User: The target is a DNA-binding protein from Streptococcus: MNIKYISVENSIAEWADKKGILKRWDGLNQYTLSRWIKEMRENRTFSMYVINPTHKLVFINLEGFESFLRW

The starting nanobody, numbered sequentially, is: QVQLQESGGGLVQAGGSLRLSCAASGSISGIVYMGWYRQAPGKEREQVAGIDSDGNTFYADSVKGRFTISRDNDTVYLQMNSLKPEDTAVYYCAALKLVDEPWPSFRLYWGQGTQVTVSS

Predicted complex (target, then binder):
């Protein structure tokens, strides 16, 4: 899978929703992302990087996602 | 860029009530969620309650039926009833704000915390 990170200069962002992840990692599809979010939730090393502030929202920590991809 | 000011913490006997308030100020456009978290000594910070901009809520199982989150404009409240010693913690307000609109991405802002102590 060819996934390329698109840098966002001068960003102060820490979290992204699924749309933001897909925009920042070009080539990543929603099915792969959903699977990876589940894997992060189930791994104690990465579970802190996925939050559901309400049952309708999911946010992923940008640095945590980068670390997950290198794991 | 967002300031969160908590108030309402204190010492209360078990079975009592407290109402926490958190006022958001500064660059508050784009806040999509506000919530309350708590951290007791030796424990990890945990989400207690939250409310999003559509009015959807979240409550931790340990506080359901006892705590109620509500929102009035840029201020959120946590009504805490039937308090138990196990509720003793520093309570933190948090706000999640959209900061990069073309790349929907967000920053989480925190208050300084307010101590809640429930004596038996």
């Amino acid at each position: 899978m060819n996934i390329k990170y698109i840098s966002v200069e001068n960003s102060i962002a820490e979290w992204a929703d699924k749309k933001g992840i897909l925009k920042r990692w070009d080539g990543l599809n929603q099915y792969t992302l959903s699977r990876w979010i589940k894997e992060m939730r189930e791994n104690r090393t990465f579970s802190m990087y996925v939050i559901n502030p309400t049952h309708k929202l999911v946010f992923i920590n940008l640095e945590g996602f980068e670390s997950f991809l290198r794991w | 860029q967002v300031q969160l000011q908590e108030s309402g913490g204190g010492l209360v006997q078990a079975g009592g009530s407290l109402r926490l308030s958190c006022a958001a100020s500064g660059s508050i456009s784009g806040i999509v969620y506000m919530g309350w978290y708590r951290q007791a000594p030796g424990k990890e910070r945990e989400q207690v309650a939250g409310i999003d901009s559509d009015g959807n809520t979240f409550y931790a199982d340990s506080v359901k039926g006892r705590f109620t989150i509500s929102r009035d404009n840029d201020t959120v409240y946590l009504q805490m009833n039937s308090l138990k010693p196990e509720d003793t913690a520093v309570y933190y307000c948090a706000a999640l704000k959209l900061v990069d609109e073309p790349w929907p991405s967000f920053r989480l802002y925190w208050g300084q915390g307010t101590q809640v102590t429930v004596s038996s």

Expert: All complexes here are modeled, so structures and binding outcomes are predictions, not measurements.

User: What do the binder swaps I51L and D100I do?

Expert: Ile51 grazes target Thr54, while Asp100 hydrogen-bonds to target Ser11 and salt-bridges Arg24. Predicted affinity decreases. Leu51 stays peripheral and Ile100 meets target Val8, probably a poor trade for those polar bonds.

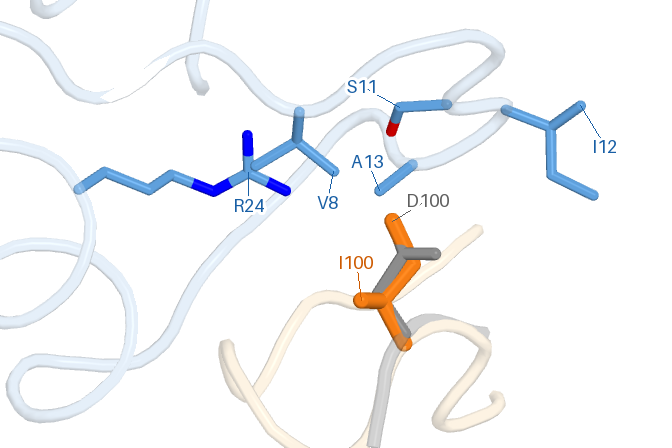
D100I near target Val8, Ser11 and Arg24, with the old side chain gray, the new orange and target residues blue. These views use one predicted model apiece and draw its polar contacts as dashes; the description keeps to bonds found in a majority of the models.

User: What about Y33H and D52P?

Expert: Tyr33 rests on target Pro53 and Thr54; Asp52 hydrogen-bonds to that threonine and touches target Leu57. The pair is predicted to weaken binding. The pose shifts, each new residue keeps less contact, and the lost hydrogen bond may contribute.

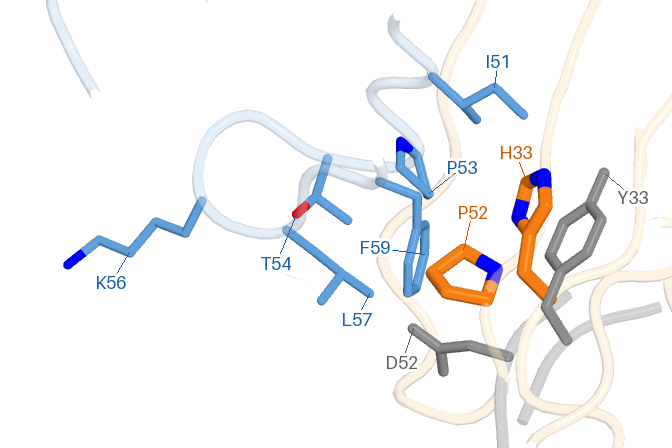
D52P and Y33H beside target Pro53, Thr54 and Leu57.

User: And Y33F, L96I and P102E?

Expert: Tyr33 touches target Pro53 and Thr54, Leu96 meets target Trp15 and Phe59, and Pro102's backbone bonds to target Lys23. Predicted affinity increases, making this variant the reference for further swaps. Phe33 and Glu102 preserve their predecessors' contacts, while Ile96 trades target Trp15 for Pro53. New backbone bonds from binder Trp103 and Pro104 to target Arg24 may help.

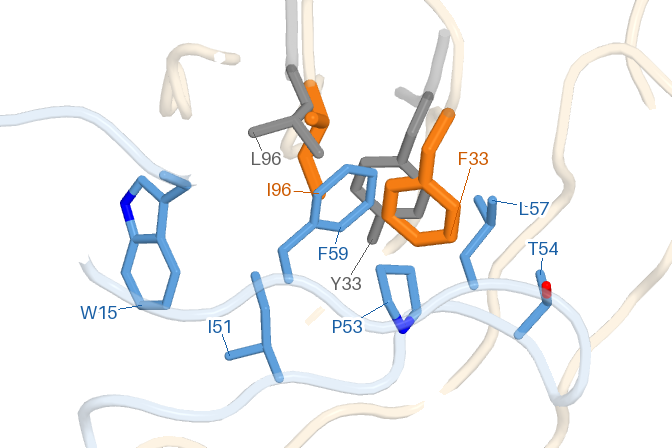
L96I and Y33F near target Trp15, Pro53 and Phe59.

User: How does F33Y with R107S fare?

Expert: Phe33 lies against target Pro53 and Thr54; Arg107 salt-bridges target Glu14. Predicted affinity is about unchanged, so the reference stays. Tyr33 keeps the contacts and Ser107 makes no lasting ones, suggesting the salt bridge is dispensable here.

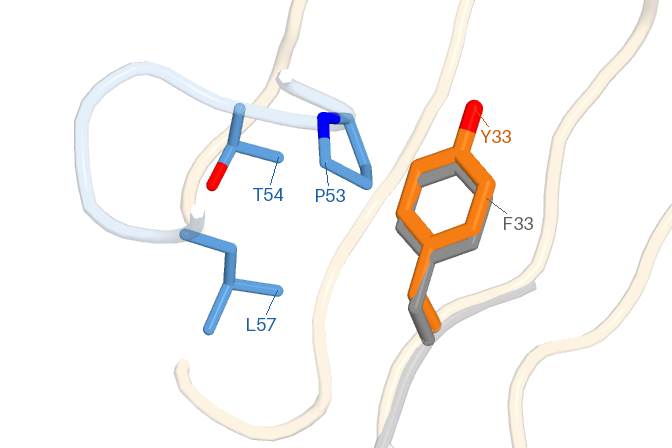
F33Y beside target Pro53 and Thr54.

User: What about T57Y and F106Y?

Expert: Thr57 skims target Thr54 and His55; Phe106 nestles among target Trp15, Ala16, Asp17 and Phe59. This variant is predicted to strengthen binding and becomes the reference. Tyr57 stays peripheral, whereas Tyr106 retains the ring's packing and adds hydrogen bonds to target Asp17 and the Glu14 backbone. Its hydroxyl plausibly suits the acidic neighbor, though neither swap is isolated.

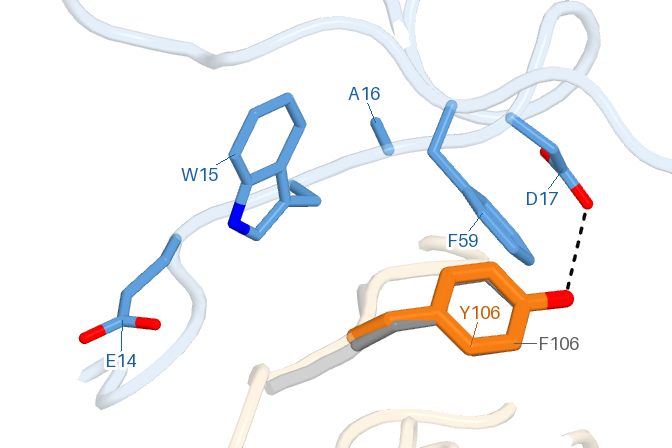
F106Y among target Trp15, Asp17 and Phe59.

User: And F58P with Y106V?

Expert: Phe58 grazes target Pro53, and Tyr106 spans target Trp15, Ala16, Asp17 and Phe59. Predicted affinity decreases sharply. Pro58 meets target Thr54, but Val106 loses target Ala16 and Asp17, probably being too short to replace the ring.

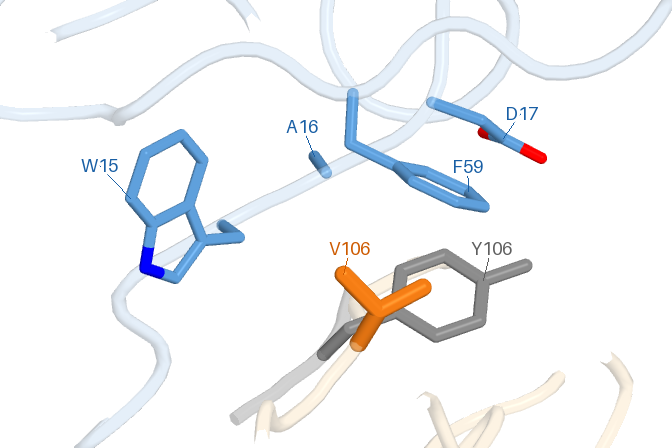
Y106V near target Trp15, Asp17 and Phe59.

User: What happens with Y57R and S105Y?

Expert: Tyr57 brushes target Thr54; Ser105 touches target Ala16 and hydrogen-bonds to Arg24. The swaps are predicted to weaken binding. Arg57 finds no stable partner, and Tyr105 loses the bond and makes only glancing contacts, suggesting a poor fit for bulk.

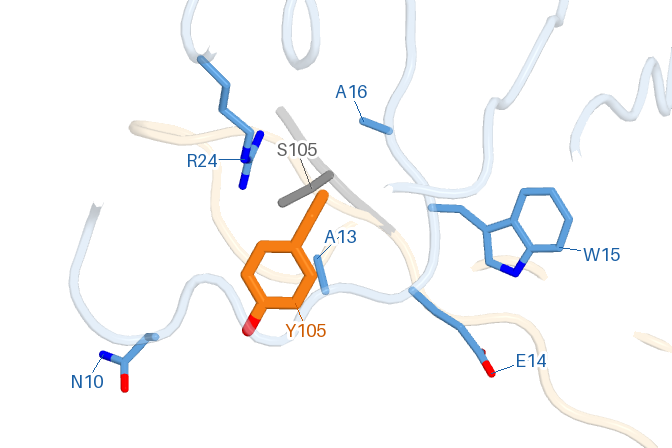
S105Y near target Ala16 and Arg24.

User: How about D52Q, F58H and W103Y?

Expert: Asp52 bonds to target Thr54, Phe58 skims target Pro53, and Trp103 covers target Ile6, Val8, Lys23 and Arg24. There is a large decrease in predicted affinity. Gln52 preserves its contacts and His58 meets target Thr54. Tyr103 loses target Ile6 and a backbone bond to Arg24, making the smaller ring a likely cause.

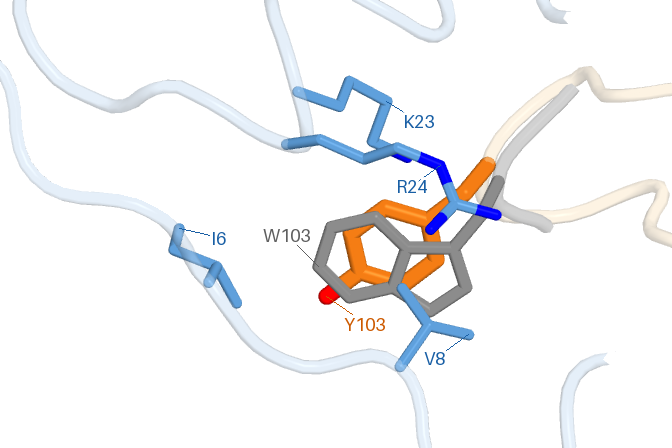
W103Y against target Ile6, Val8, Lys23 and Arg24.

User: And I96V with Y106N?

Expert: Ile96 contacts target Pro53 and Phe59; Tyr106 lies along target Glu14 to Asp17 and against Phe59. This is predicted to weaken binding greatly. No reliable pose emerges, so lost hydrophobic bulk is only a possible explanation.

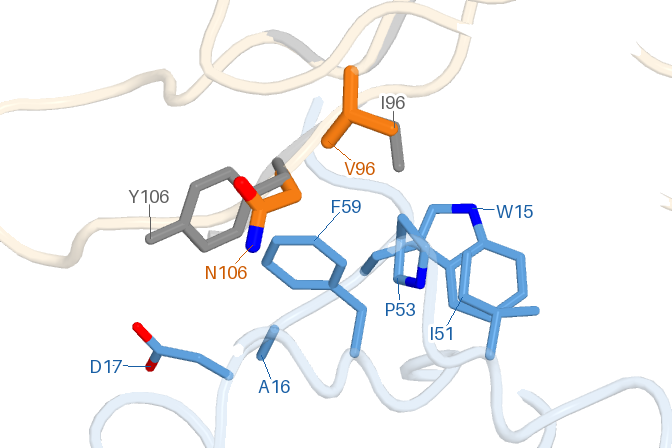
Y106N and I96V laid onto the reference pose, near target Trp15, Pro53 and Phe59.

User: What do F33N, N56K and F58V do?

Expert: Phe33 covers target Pro53 and Thr54, Asn56 touches target Thr54 and Lys56, and Phe58 brushes target Pro53. Predicted affinity decreases steeply. Val58 gains target Thr54 and His55, but Asn33 keeps only target Pro53 and the new lysine hardly engages. Ring loss or repulsion between lysines could be responsible.

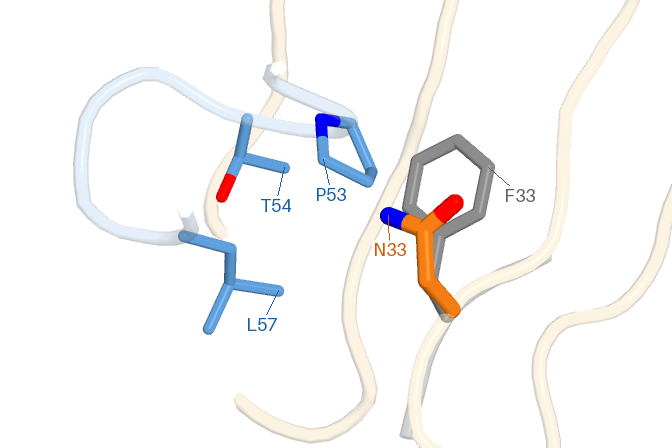
F33N beside target Pro53 and Thr54.

User: What about D100S and L108R?

Expert: Asp100 by now only grazes target Val8; Leu108 touches target Trp15 and bonds through its backbone to Glu14. Predicted affinity increases, and this becomes the reference. Ser100 has no lasting partner and Arg108 keeps the same contacts, so contacts don't explain the gain. A more positive loop might suit target Glu14.

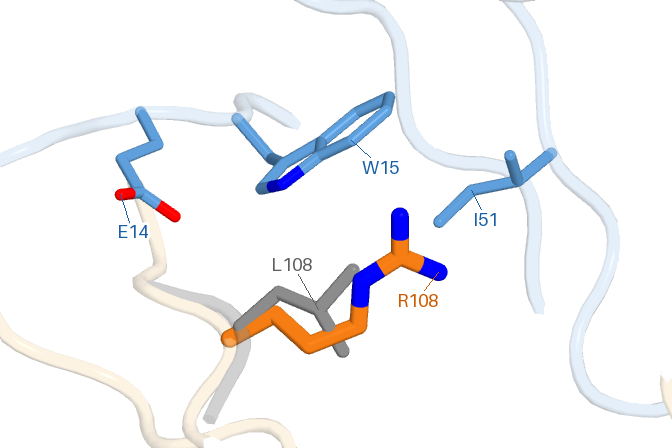
L108R near target Glu14, Trp15 and Ile51.

User: And F33I with V99L?

Expert: Phe33 sits on target Pro53 and Thr54, Val99 on target Ile12 and Ala13. The pair is predicted to weaken binding substantially. Leu99 keeps its partners, while Ile33 trades target Thr54 for Leu57 and Phe59. Hydrogen bonds to target Thr54 and Asp17 vanish elsewhere, suggesting disruptive repacking.

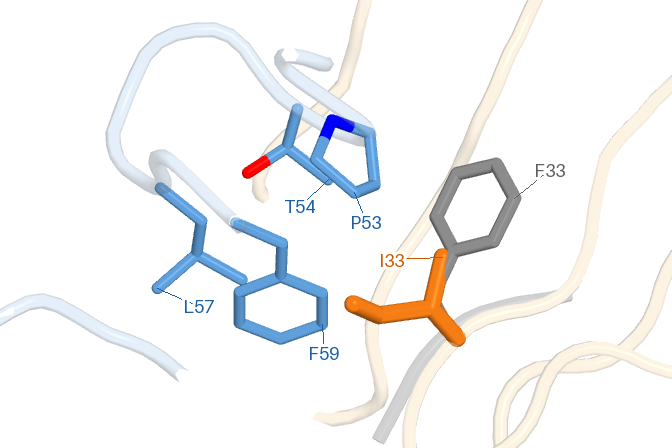
F33I among target Pro53, Thr54, Leu57 and Phe59.

User: How do Y106S and R107N fare?

Expert: Tyr106 engages target Trp15, Asp17 and Phe59; Arg107 bonds to target Ile12 and Glu14. Predicted affinity decreases greatly. Ser106 retains just target Phe59 and a backbone bond to Trp15, and Asn107 bonds to target Glu14's backbone. The missing ring probably matters most, since an earlier variant tolerates losing Arg107.

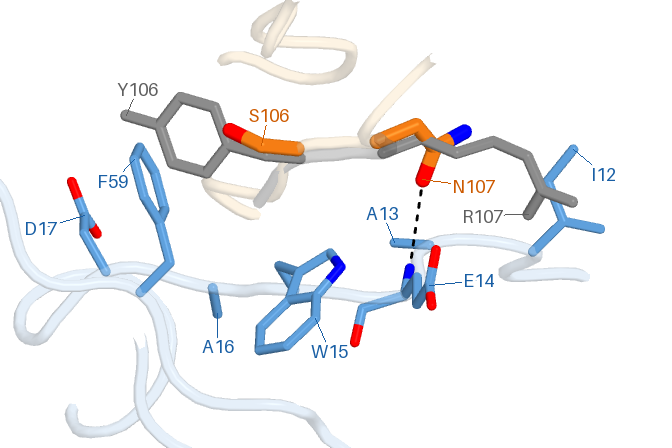
Y106S and R107N near target Glu14, Trp15 and Asp17.

User: What about F33L and S105N?

Expert: Phe33 contacts target Pro53 and Thr54; Ser105 contacts target Ala16 and Arg24. A large decrease in predicted affinity follows. Leu33 exchanges target Thr54 for Phe59, and Asn105 exchanges target Ala16 for Ala13 while still bonding to Arg24. Binder Asp52 again loses its hydrogen bond, perhaps because an aliphatic residue at 33 seats differently.

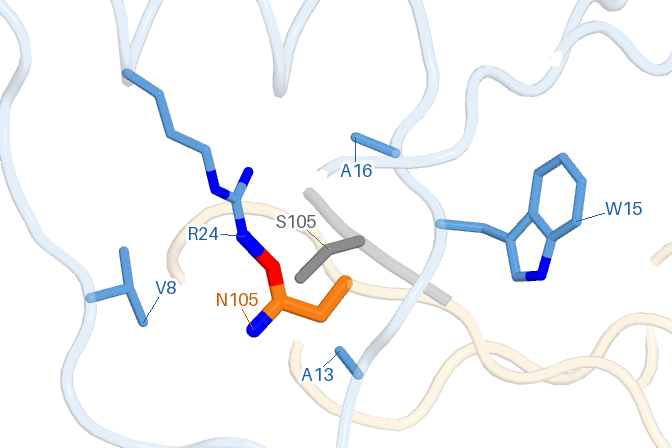
S105N near target Ala13, Ala16 and Arg24.

User: And reverting with Y57T and I96L?

Expert: Tyr57 skims target Thr54 and His55; Ile96 touches target Pro53 and Phe59. Reverting is predicted to weaken binding. Thr57 remains marginal and Leu96 even adds target Trp15, so the contacts offer no clear explanation.

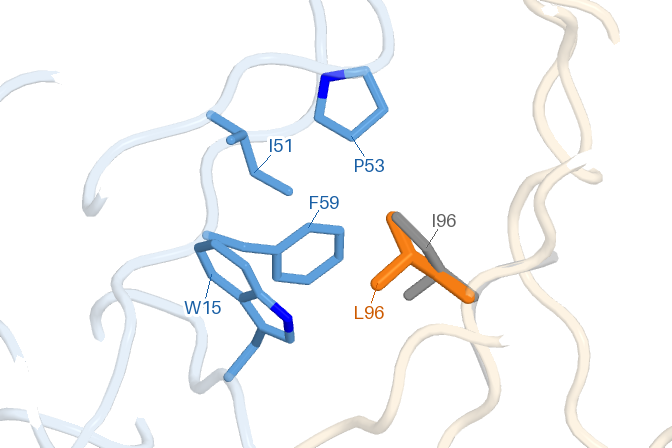
I96L among target Trp15, Pro53 and Phe59.

User: What happens with S105N and R107L?

Expert: Ser105 hydrogen-bonds to target Arg24, while Arg107 bonds to target Ile12 and Glu14. Predicted affinity decreases. Asn105 touches only target Ala13, and Leu107 lies along target Ile12 to Glu14. That packing apparently fails to replace the polar bonds and serine's close fit.

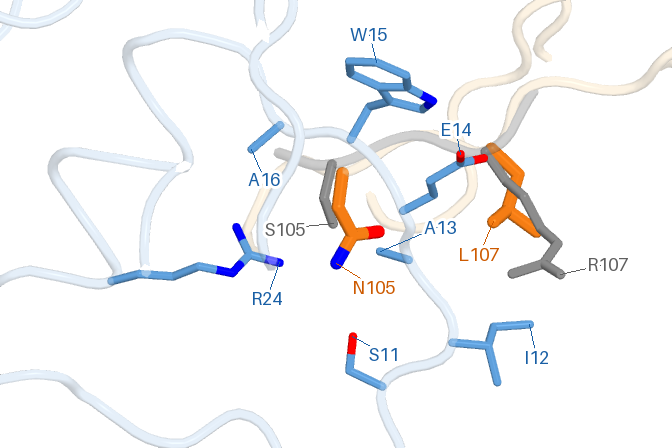
R107L and S105N near target Ala13, Glu14 and Arg24.

User: How about N56D and Y57I?

Expert: Asn56 lies against target Thr54, His55 and Lys56; Tyr57 brushes the same loop. Predicted affinity holds roughly steady, and the reference stays. Ile57 disengages, while Asp56 salt-bridges target Lys56, perhaps offsetting its reduced packing.

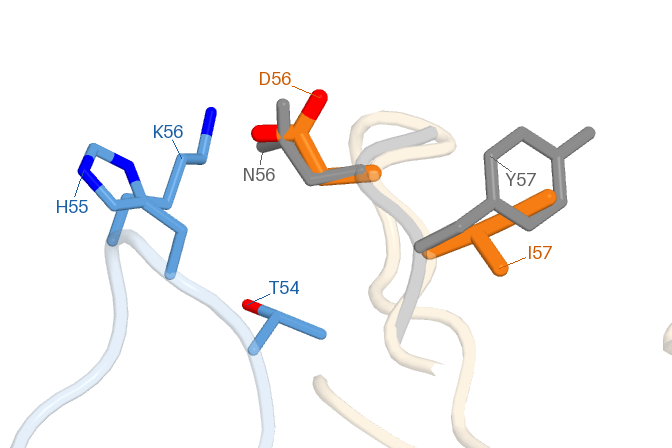
N56D and Y57I beside target Thr54, His55 and Lys56.

User: And E102R, Y106Q and R107P?

Expert: Glu102's backbone bonds to target Lys23, while Tyr106 and Arg107 grip the target strand around Glu14 and Trp15. These swaps are predicted to weaken binding severely. In a shifted pose, Arg102 meets target Asn10, Pro107 meets target Trp15 and Ile51, and Gln106 has no stable partner. Ring loss and proline's constrained backbone probably undo the strand pairing.

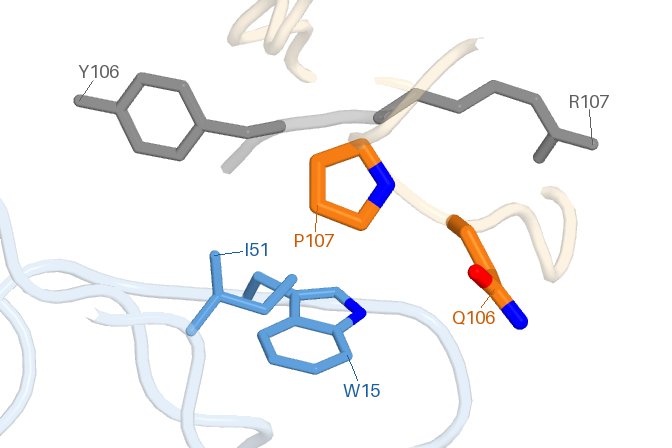
Y106Q and R107P near target Trp15 and Ile51, with the old binder laid onto the new pose.

User: What about Y57L and P104A?

Expert: Tyr57 grazes target Thr54 and His55; Pro104 skims target Ala16, Asp17, Lys19 and Gly20. Predicted affinity barely changes, leaving the reference in place. Binder Leu57 stays peripheral. Ala104 touches target Lys19 and bonds to Asp17's backbone, possibly balancing lost rigidity.

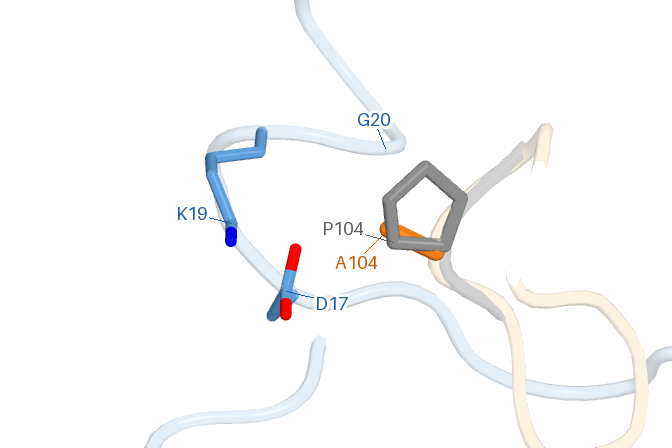
P104A near target Asp17, Lys19 and Gly20.

User: Which design is best overall?

Expert: The variant carrying Y33F, T57Y, L96I, D100S, P102E, F106Y and L108R, whose predicted affinity is far above the start's: QVQLQESGGGLVQAGGSLRLSCAASGSISGIVFMGWYRQAPGKEREQVAGIDSDGNYFYADSVKGRFTISRDNDTVYLQMNSLKPEDTAVYYCAAIKLVSEEWPSYRRYWGQGTQVTVSS

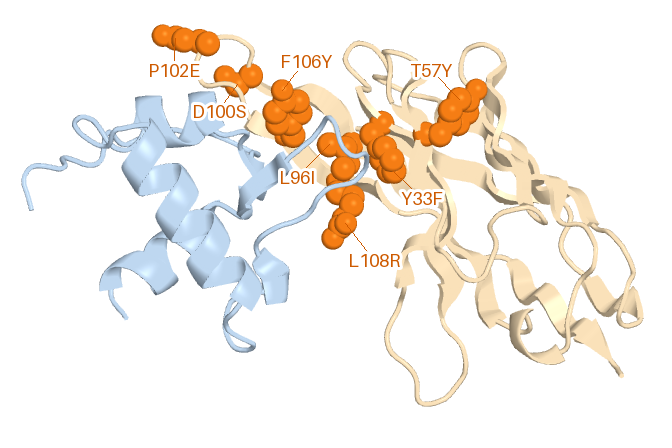
The final complex, with the target pale blue, the binder pale orange and changed side chains as orange spheres.

User: What does this target want from a binder?

Expert: The predictions favor a CDR3 that pairs with the target strand at Glu14 and Trp15 and supplies large aromatics: Tyr106 against target Trp15, Asp17 and Phe59, and Trp103 across target Ile6, Val8, Lys23 and Arg24. Between them, small Ser105 suits target Ala16 and Arg24. Around target Pro53 and Thr54, they favor phenylalanine or tyrosine at binder position 33, hydrogen-bonding Asp52 and hydrophobic Ile96. Ser100 with Arg108 is also favored, while binder positions 56, 57, 104 and 107 tolerate some change.

Because the swaps come in groups, individual roles are inferred, but the predictions argue against shrinking the rings at 33, 103 or 106, enlarging 105, or introducing prolines at the interface.